Student: The target is PTS sugar transporter subunit IIA from Calditrichota: MRLDDYLDASLIDMNLKDGTKFEVIEALLDRLVAAGKVQDRERALHDVIEREKYLSTGFENGLAVPHAKTEAVSEMAMAFGLNRKGIDFDSLDGKPTHFVFLLLSPMHTGGPHIQILALIARNFQKPEIVERFRKASSVEEVIELLKAFK

The starting nanobody, numbered sequentially, is: QVQLQESGGGTVQPGGSLKLSCSAAPEGFNLDQMVGWFRQAPGQEREFVAGILLLFDLTYYADSVKGRFTISRDNAMNAVYLQMNSVKAEDTAVYYCAASSRYRRIREPSGYDYWGQGTQVTVSS

Tutor: Every structure and binding outcome here is predicted by computation, and none is measured.

Student: What happens with Tyr103→Lys/Arg104→Lys in the binder's CDR3? Tyr103 rests against target Leu55 and Phe59, and Arg104 forms a salt bridge with target Asp90.

Tutor: The modelled interface deteriorates sharply, leaving no reliable pose. Lysine keeps the charge at 104, but at 103 it puts a charge beside hydrophobic side chains, which may be costly. Either change could be responsible, and the starting design remains the running best.

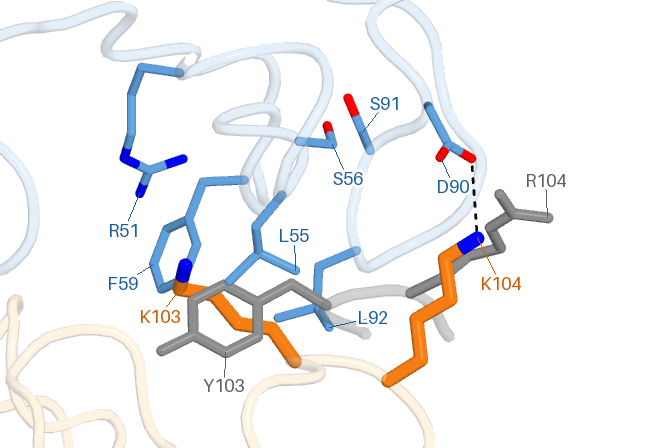
Tyr103→Lys/Arg104→Lys near target Leu55, Phe59 and Asp90, with old side chains gray, new ones orange and target residues blue. Throughout, dashed lines are the polar contacts of just the one model drawn; the description keeps to bonds found in a majority of the models.

Student: And Tyr60→Arg/Arg107→Tyr? The binder's Tyr60, in CDR2, lies against target Glu60 and Leu92, while Arg107 in CDR3 pairs with that glutamate.

Tutor: This variant underperforms badly in silico and cannot be placed with confidence. An arginine at 60 probably cannot replace both the ring's packing and the salt bridge from 107.

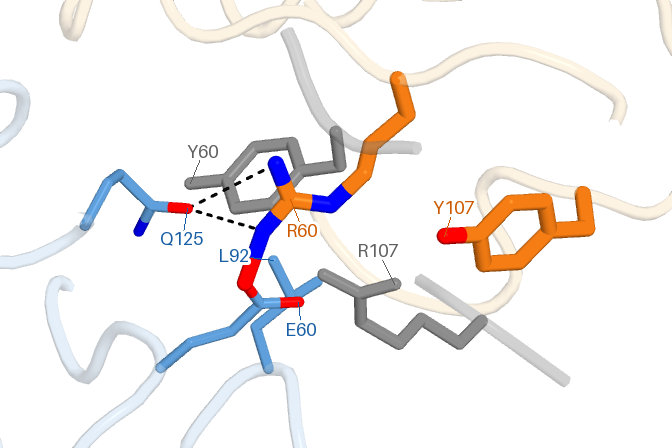
Tyr60→Arg/Arg107→Tyr with target Glu60, Leu92 and Gln125.

Student: What about Tyr103→Ile/Arg105→Trp? Tyr103 covers target Leu55 and Phe59, and the binder's Arg105 makes a backbone-to-backbone hydrogen bond with target Leu92.

Tutor: The modelled interface deteriorates greatly, and no dependable pose emerges. A backbone bond needs no particular side chain, but it does need the right loop shape, which branched isoleucine or bulky tryptophan might disturb.

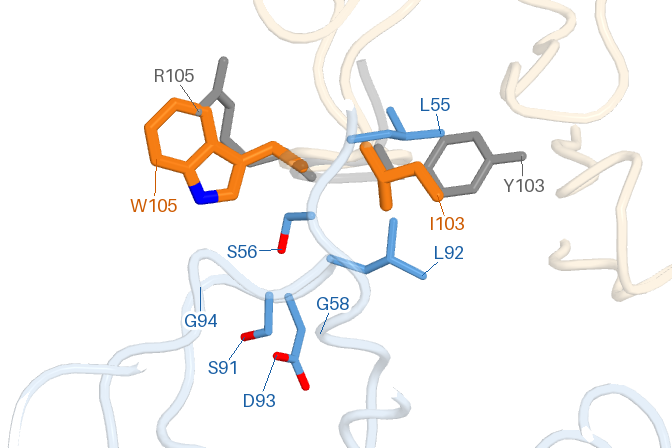
Tyr103→Ile/Arg105→Trp near target Leu55, Ser56 and Leu92.

Student: How does Met34→Val/Tyr60→Lys fare? Met34, in the binder's CDR1, only grazes target Leu92, whereas Tyr60 sits against both Leu92 and Glu60.

Tutor: It heavily underperforms in silico, with its placement uncertain. As with arginine, a positive charge at 60 brings no evident benefit despite the nearby glutamate. The ring may matter more, though valine could also upset CDR1.

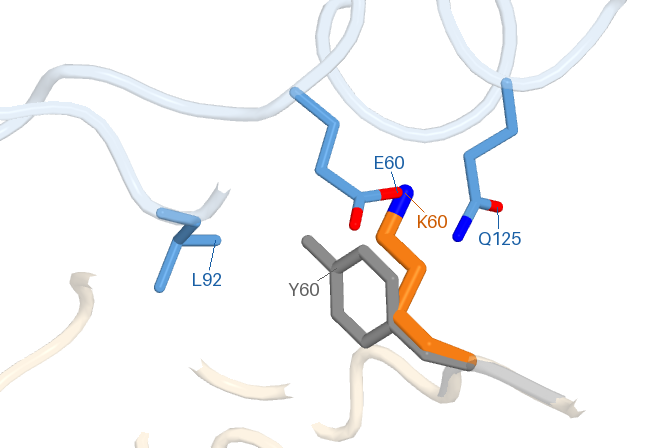
Tyr60→Lys, overlaid on the running best's pose, with target Glu60, Leu92 and Gln125.

Student: Next is Asp32→Val/Leu53→Asn. Asp32 in CDR1 touches and hydrogen-bonds to target Tyr54, and Leu53 in CDR2 nestles against target Phe59 and Leu92.

Tutor: The modelled interface deteriorates severely, and the prediction settles on no clear pose. Valine's side chain cannot hydrogen-bond, and asparagine brings a polar amide to a greasy spot, so both are plausible causes.

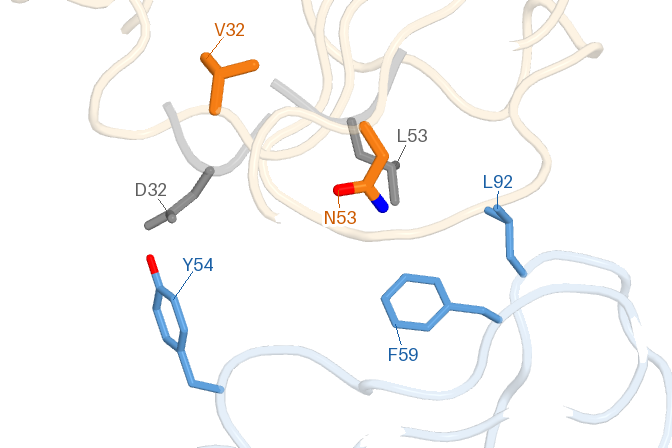
Asp32→Val/Leu53→Asn with target Tyr54, Phe59 and Leu92.

Student: What of Gln33→Ser in CDR1 with Ser110→Glu in CDR3? Neither binder residue has a steady contact with the target.

Tutor: The variant underperforms in silico. The new residues make no steady contact either, yet others shift. Binder Asp32 gains a salt bridge to target Arg51, and Phe56 trades target Ile114 for Ala121. Binder Leu58 loses target Arg122, and Arg105 loses its backbone bond to target Leu92. The effect looks indirect, perhaps through loop shape.

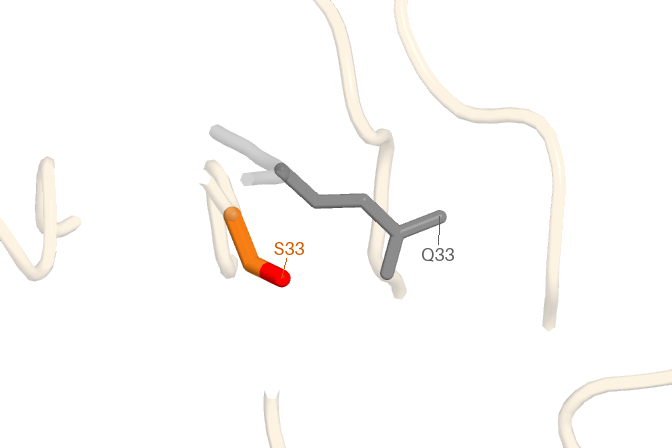
Gln33→Ser, with no target residue close enough to be drawn.

Student: And Tyr60→Phe/Tyr103→Pro? These binder tyrosines touch target Glu60 and Leu92, and target Leu55 and Phe59, respectively.

Tutor: The modelled interface holds about level, so the running best stays. Binder Phe60 keeps only Glu60, Pro103 keeps only Leu55, and Ile106 stops packing against target Leu92. Neither hydroxyl seems essential, and position 103 evidently need not be aromatic.

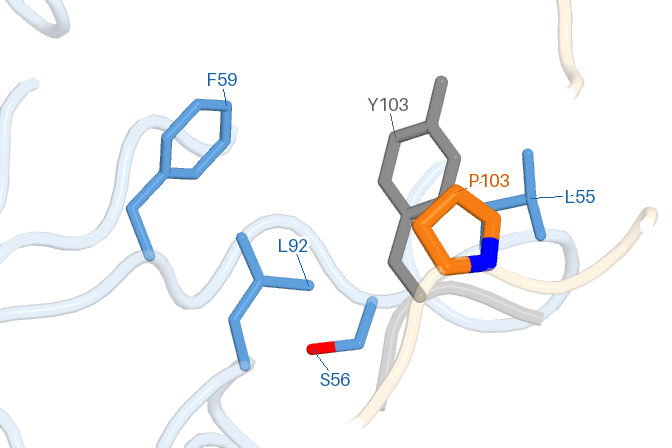
Tyr103→Pro with target Leu55, Ser56, Phe59 and Leu92.

Student: How about Asp32→Thr/Leu53→His? Again, the binder's aspartate bonds to target Tyr54, and its leucine meets target Phe59 and Leu92.

Tutor: In silico it underperforms by a wide margin, without a trustworthy pose. Threonine can hydrogen-bond but lacks aspartate's charge and shape, and histidine is more polar than leucine. Either could spoil the fit.

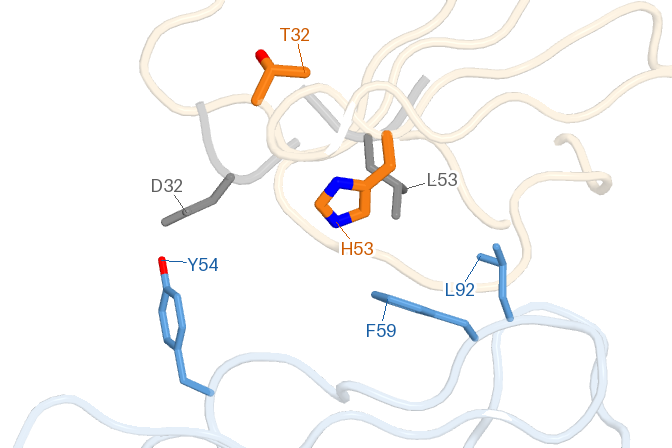
Asp32→Thr/Leu53→His with target Tyr54, Phe59 and Leu92.

Student: What does Tyr103→Phe/Ile106→Leu do? Tyr103 leans on target Leu55 and Phe59, and Ile106, also in CDR3, both packs against target Leu92 and bonds to its backbone.

Tutor: The modelled interface improves, and this variant becomes the running best. Binder Phe103 touches just Leu55, while Leu106 keeps both interactions with Leu92. No added contact explains the gain. Shedding a hydroxyl beside a hydrophobic patch may help, as may leucine's different branching, but the two cannot be separated.

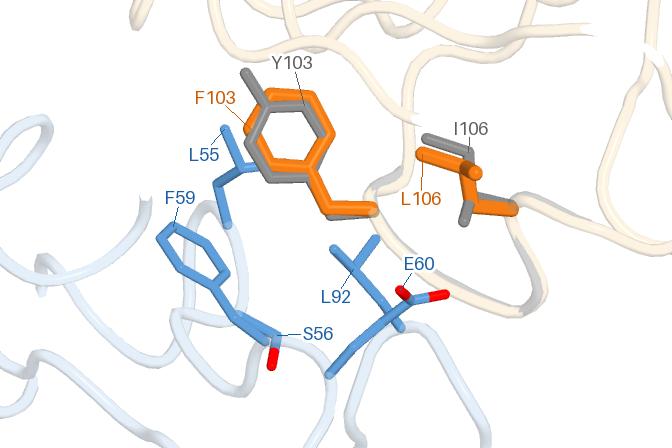
Tyr103→Phe/Ile106→Leu with target Leu55, Phe59, Glu60 and Leu92.

Student: Building on that, what about Met34→Tyr/Leu53→Val? Binder Met34 brushes target Leu92, and Leu53 fits against Phe59 and Leu92.

Tutor: The modelled interface deteriorates greatly. Neither new residue holds a steady contact. Binder Leu58 picks up target Gln125, and Phe103 picks up target Ser56 and Phe59, but these do not compensate. Valine is probably too short to reach, and tyrosine may crowd its neighbours.

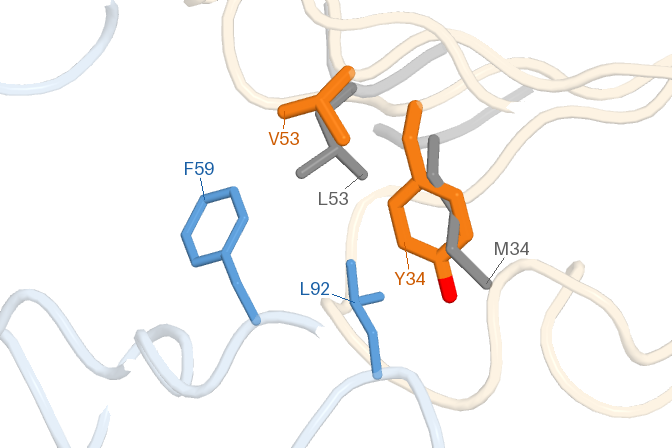
Met34→Tyr/Leu53→Val with target Phe59 and Leu92.

Student: And Asp32→Tyr/Met34→Phe, both in CDR1? Asp32 has its hydrogen bond to target Tyr54, and Met34 its faint contact with target Leu92.

Tutor: This one underperforms drastically in silico, and no firm pose appears. The rings may be too bulky here. Every replacement of Asp32 so far has accompanied a lost pose, though always alongside another change.

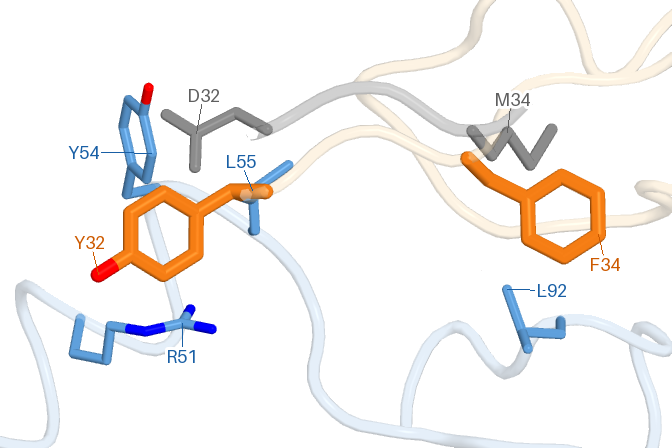
Asp32→Tyr/Met34→Phe near target Arg51, Tyr54, Leu55 and Leu92.

Student: What comes of Arg102→Tyr/Arg104→Asn in CDR3? Arg102 skims target Leu55, and Arg104 pairs with target Asp90.

Tutor: The modelled interface deteriorates steeply, and the binder's position becomes uncertain. Removing both positive charges near Asp90 is a plausible cause. Charge may not be everything, since the variant with Lys104 also loses its pose.

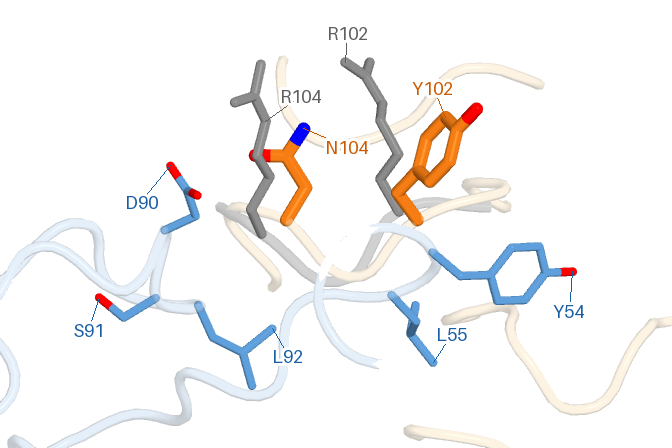
Arg102→Tyr/Arg104→Asn near target Tyr54, Leu55, Asp90 and Leu92.

Student: How does Phe56→Met/Arg105→Lys compare? Phe56, in the binder's CDR2, packs against target Phe59, Ile114 and Leu117, and Arg105 has the backbone bond to target Leu92.

Tutor: It underperforms the running best in silico. Binder Met56 keeps Phe59 and Leu117 but swaps Ile114 for Ala118, and Lys105 loses the bond and only grazes Leu92. A flexible chain may fill the pocket less well than a ring, and the loss at 105 suggests that a side chain can influence how its backbone sits.

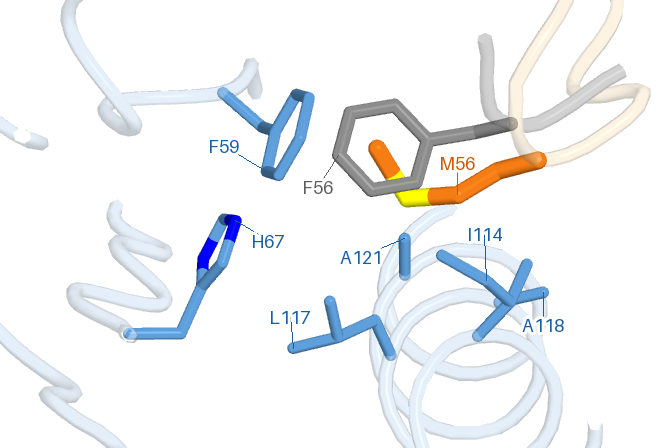
Phe56→Met with target Phe59, Ile114, Leu117 and Ala118.

Student: Then Met34→Asp/Phe56→Arg? Binder Met34 lightly meets target Leu92, and Phe56 occupies the pocket formed by target Phe59, Ile114 and Leu117.

Tutor: A large deterioration of the modelled interface follows, with no credible pose. Burying arginine among hydrophobic residues is likely to be expensive, and a charge at 34 may add to the cost.

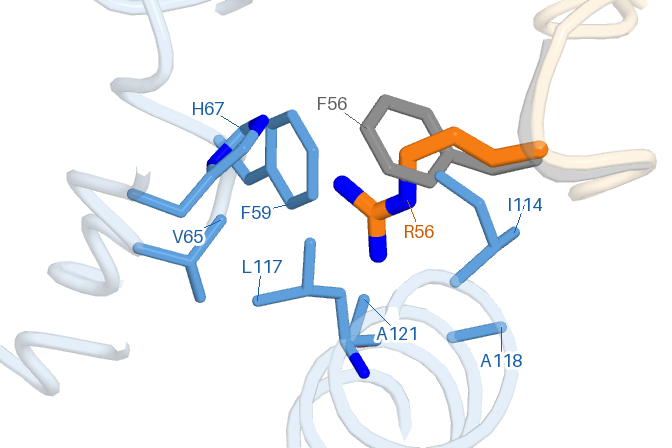
Phe56→Arg, overlaid on the running best's pose, with target Phe59, His67, Ile114 and Leu117.

Student: What about Phe103→Leu/Leu106→Ile? Binder Phe103 touches target Leu55, and Leu106 holds target Leu92 by both side chain and backbone.

Tutor: The variant falls far short in silico and has no convincing pose. Ile106 is compatible with a pose in the starting design, so suspicion falls on Leu103. Being hydrophobic seems insufficient there: tyrosine, phenylalanine and proline are tolerated, perhaps because their rings suit the loop's shape.

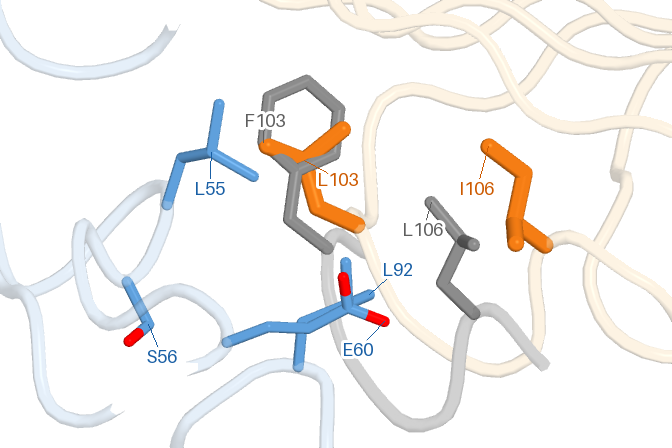
Phe103→Leu/Leu106→Ile with target Leu55, Ser56, Glu60 and Leu92.

Student: And Leu53→Val/Arg104→Gly? Binder Leu53 presses on target Phe59 and Leu92, and Arg104 bridges to target Asp90.

Tutor: The modelled interface deteriorates. Binder Val53 scarcely reaches either partner, and Gly104 gives up the salt bridge and merely brushes Leu92. Arg105 touches target Gly94 but loses its backbone bond to Leu92. Valine again looks too short, and glycine may loosen the loop. A pose survives, so the bridge from 104 is not indispensable for that.

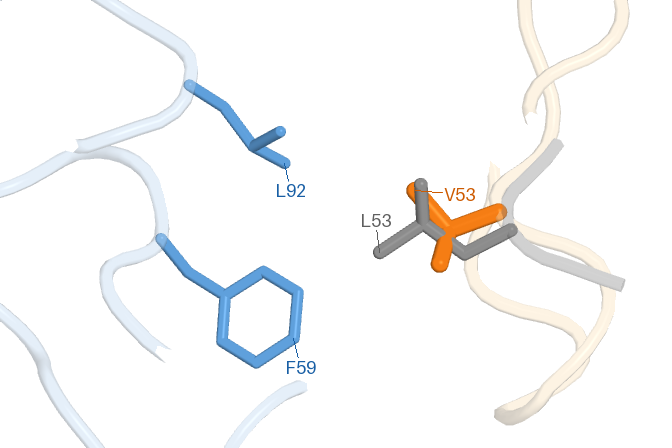
Leu53→Val with target Phe59 and Leu92.

Student: What happens with Leu31→Asp/Phe56→Tyr? Leu31 in CDR1 has no steady target contact, and Phe56 sits among target Phe59, Ile114 and Leu117.

Tutor: This variant outperforms in silico and takes over as the running best. Binder Tyr56 keeps that packing, adds target His67 and hydrogen-bonds to target Arg51. Elsewhere, binder Arg102 gains a salt bridge to target Asp90. Tyrosine plausibly fills the pocket while offering a hydroxyl to its polar edge. Asp31 makes no steady contact, but it could contribute indirectly.

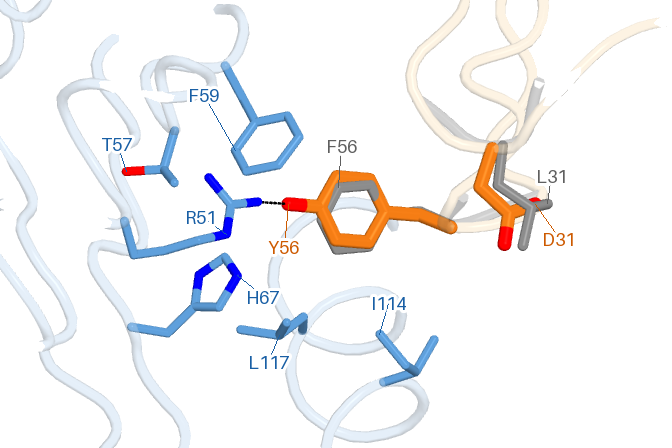
Leu31→Asp/Phe56→Tyr with target Arg51, Phe59, His67, Ile114 and Leu117.

Student: From there, what about Leu55→Phe/Arg107→Asp? The binder's Leu55, in CDR2, grazes target Arg51, Leu55 and Ile114, while Arg107 lies against target Glu60 and forms a salt bridge with it.

Tutor: The modelled interface deteriorates severely, leaving the pose unresolved. Aspartate would turn attraction to Glu60 into repulsion, and the larger ring at 55 may also crowd the site.

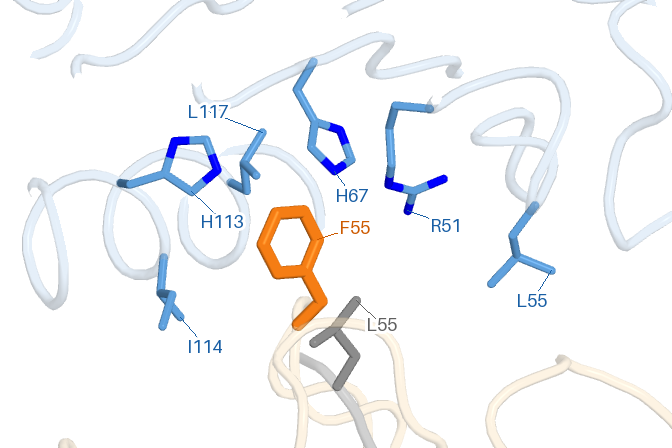
Leu55→Phe near target Arg51, Leu55, Ile114 and Leu117.

Student: Which design is best overall?

Tutor: The one carrying Leu31→Asp/Phe56→Tyr/Tyr103→Phe/Ile106→Leu. It far outperforms the starting design in silico, and its interface is predicted with confidence.

Its sequence is: QVQLQESGGGTVQPGGSLKLSCSAAPEGFNDDQMVGWFRQAPGQEREFVAGILLLYDLTYYADSVKGRFTISRDNAMNAVYLQMNSVKAEDTAVYYCAASSRFRRLREPSGYDYWGQGTQVTVSS

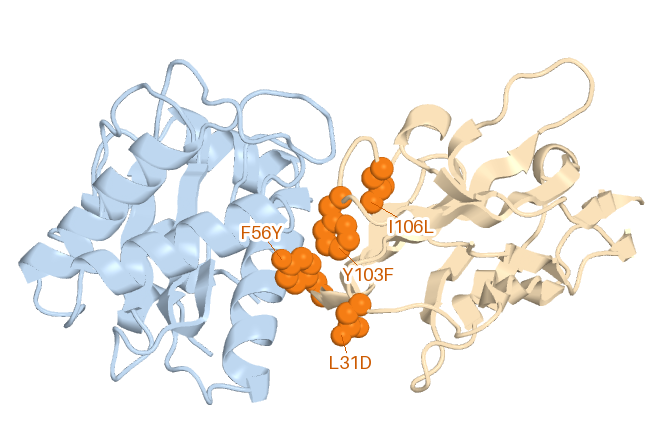
The final complex, with the target pale blue, the binder pale orange and side chains that differ from the start as orange spheres.

Student: So what does this target want from a binder?

Tutor: The predictions favor hydrophobic packing around target Phe59 and Leu92, edged with polar contacts. In CDR2, that means leucine at 53, an aromatic ring at 60, and tyrosine at 56, where it can span the pocket and reach target Arg51. Binder Leu58 adds packing against target Phe59 and Ala121, and the backbone of Thr59 bonds to target Gln125.

In CDR3, they favor phenylalanine at 103 against target Leu55, and Arg105 and Leu106 with their backbones bonded to target Leu92. Arginines suit the acidic edge, with 107 meeting target Glu60 and 102 meeting target Asp90, the partner of 104 in earlier designs. In CDR1, they favor keeping Asp32 against target Tyr54, and keeping Met34 despite its slight contact.

They disfavor shorter or polar side chains at 53, positive charges at 56, 60 or 103, branched aliphatic residues at 103, and removing or reversing the charge at 107. Since the changes come in pairs, each single-position preference remains an inference.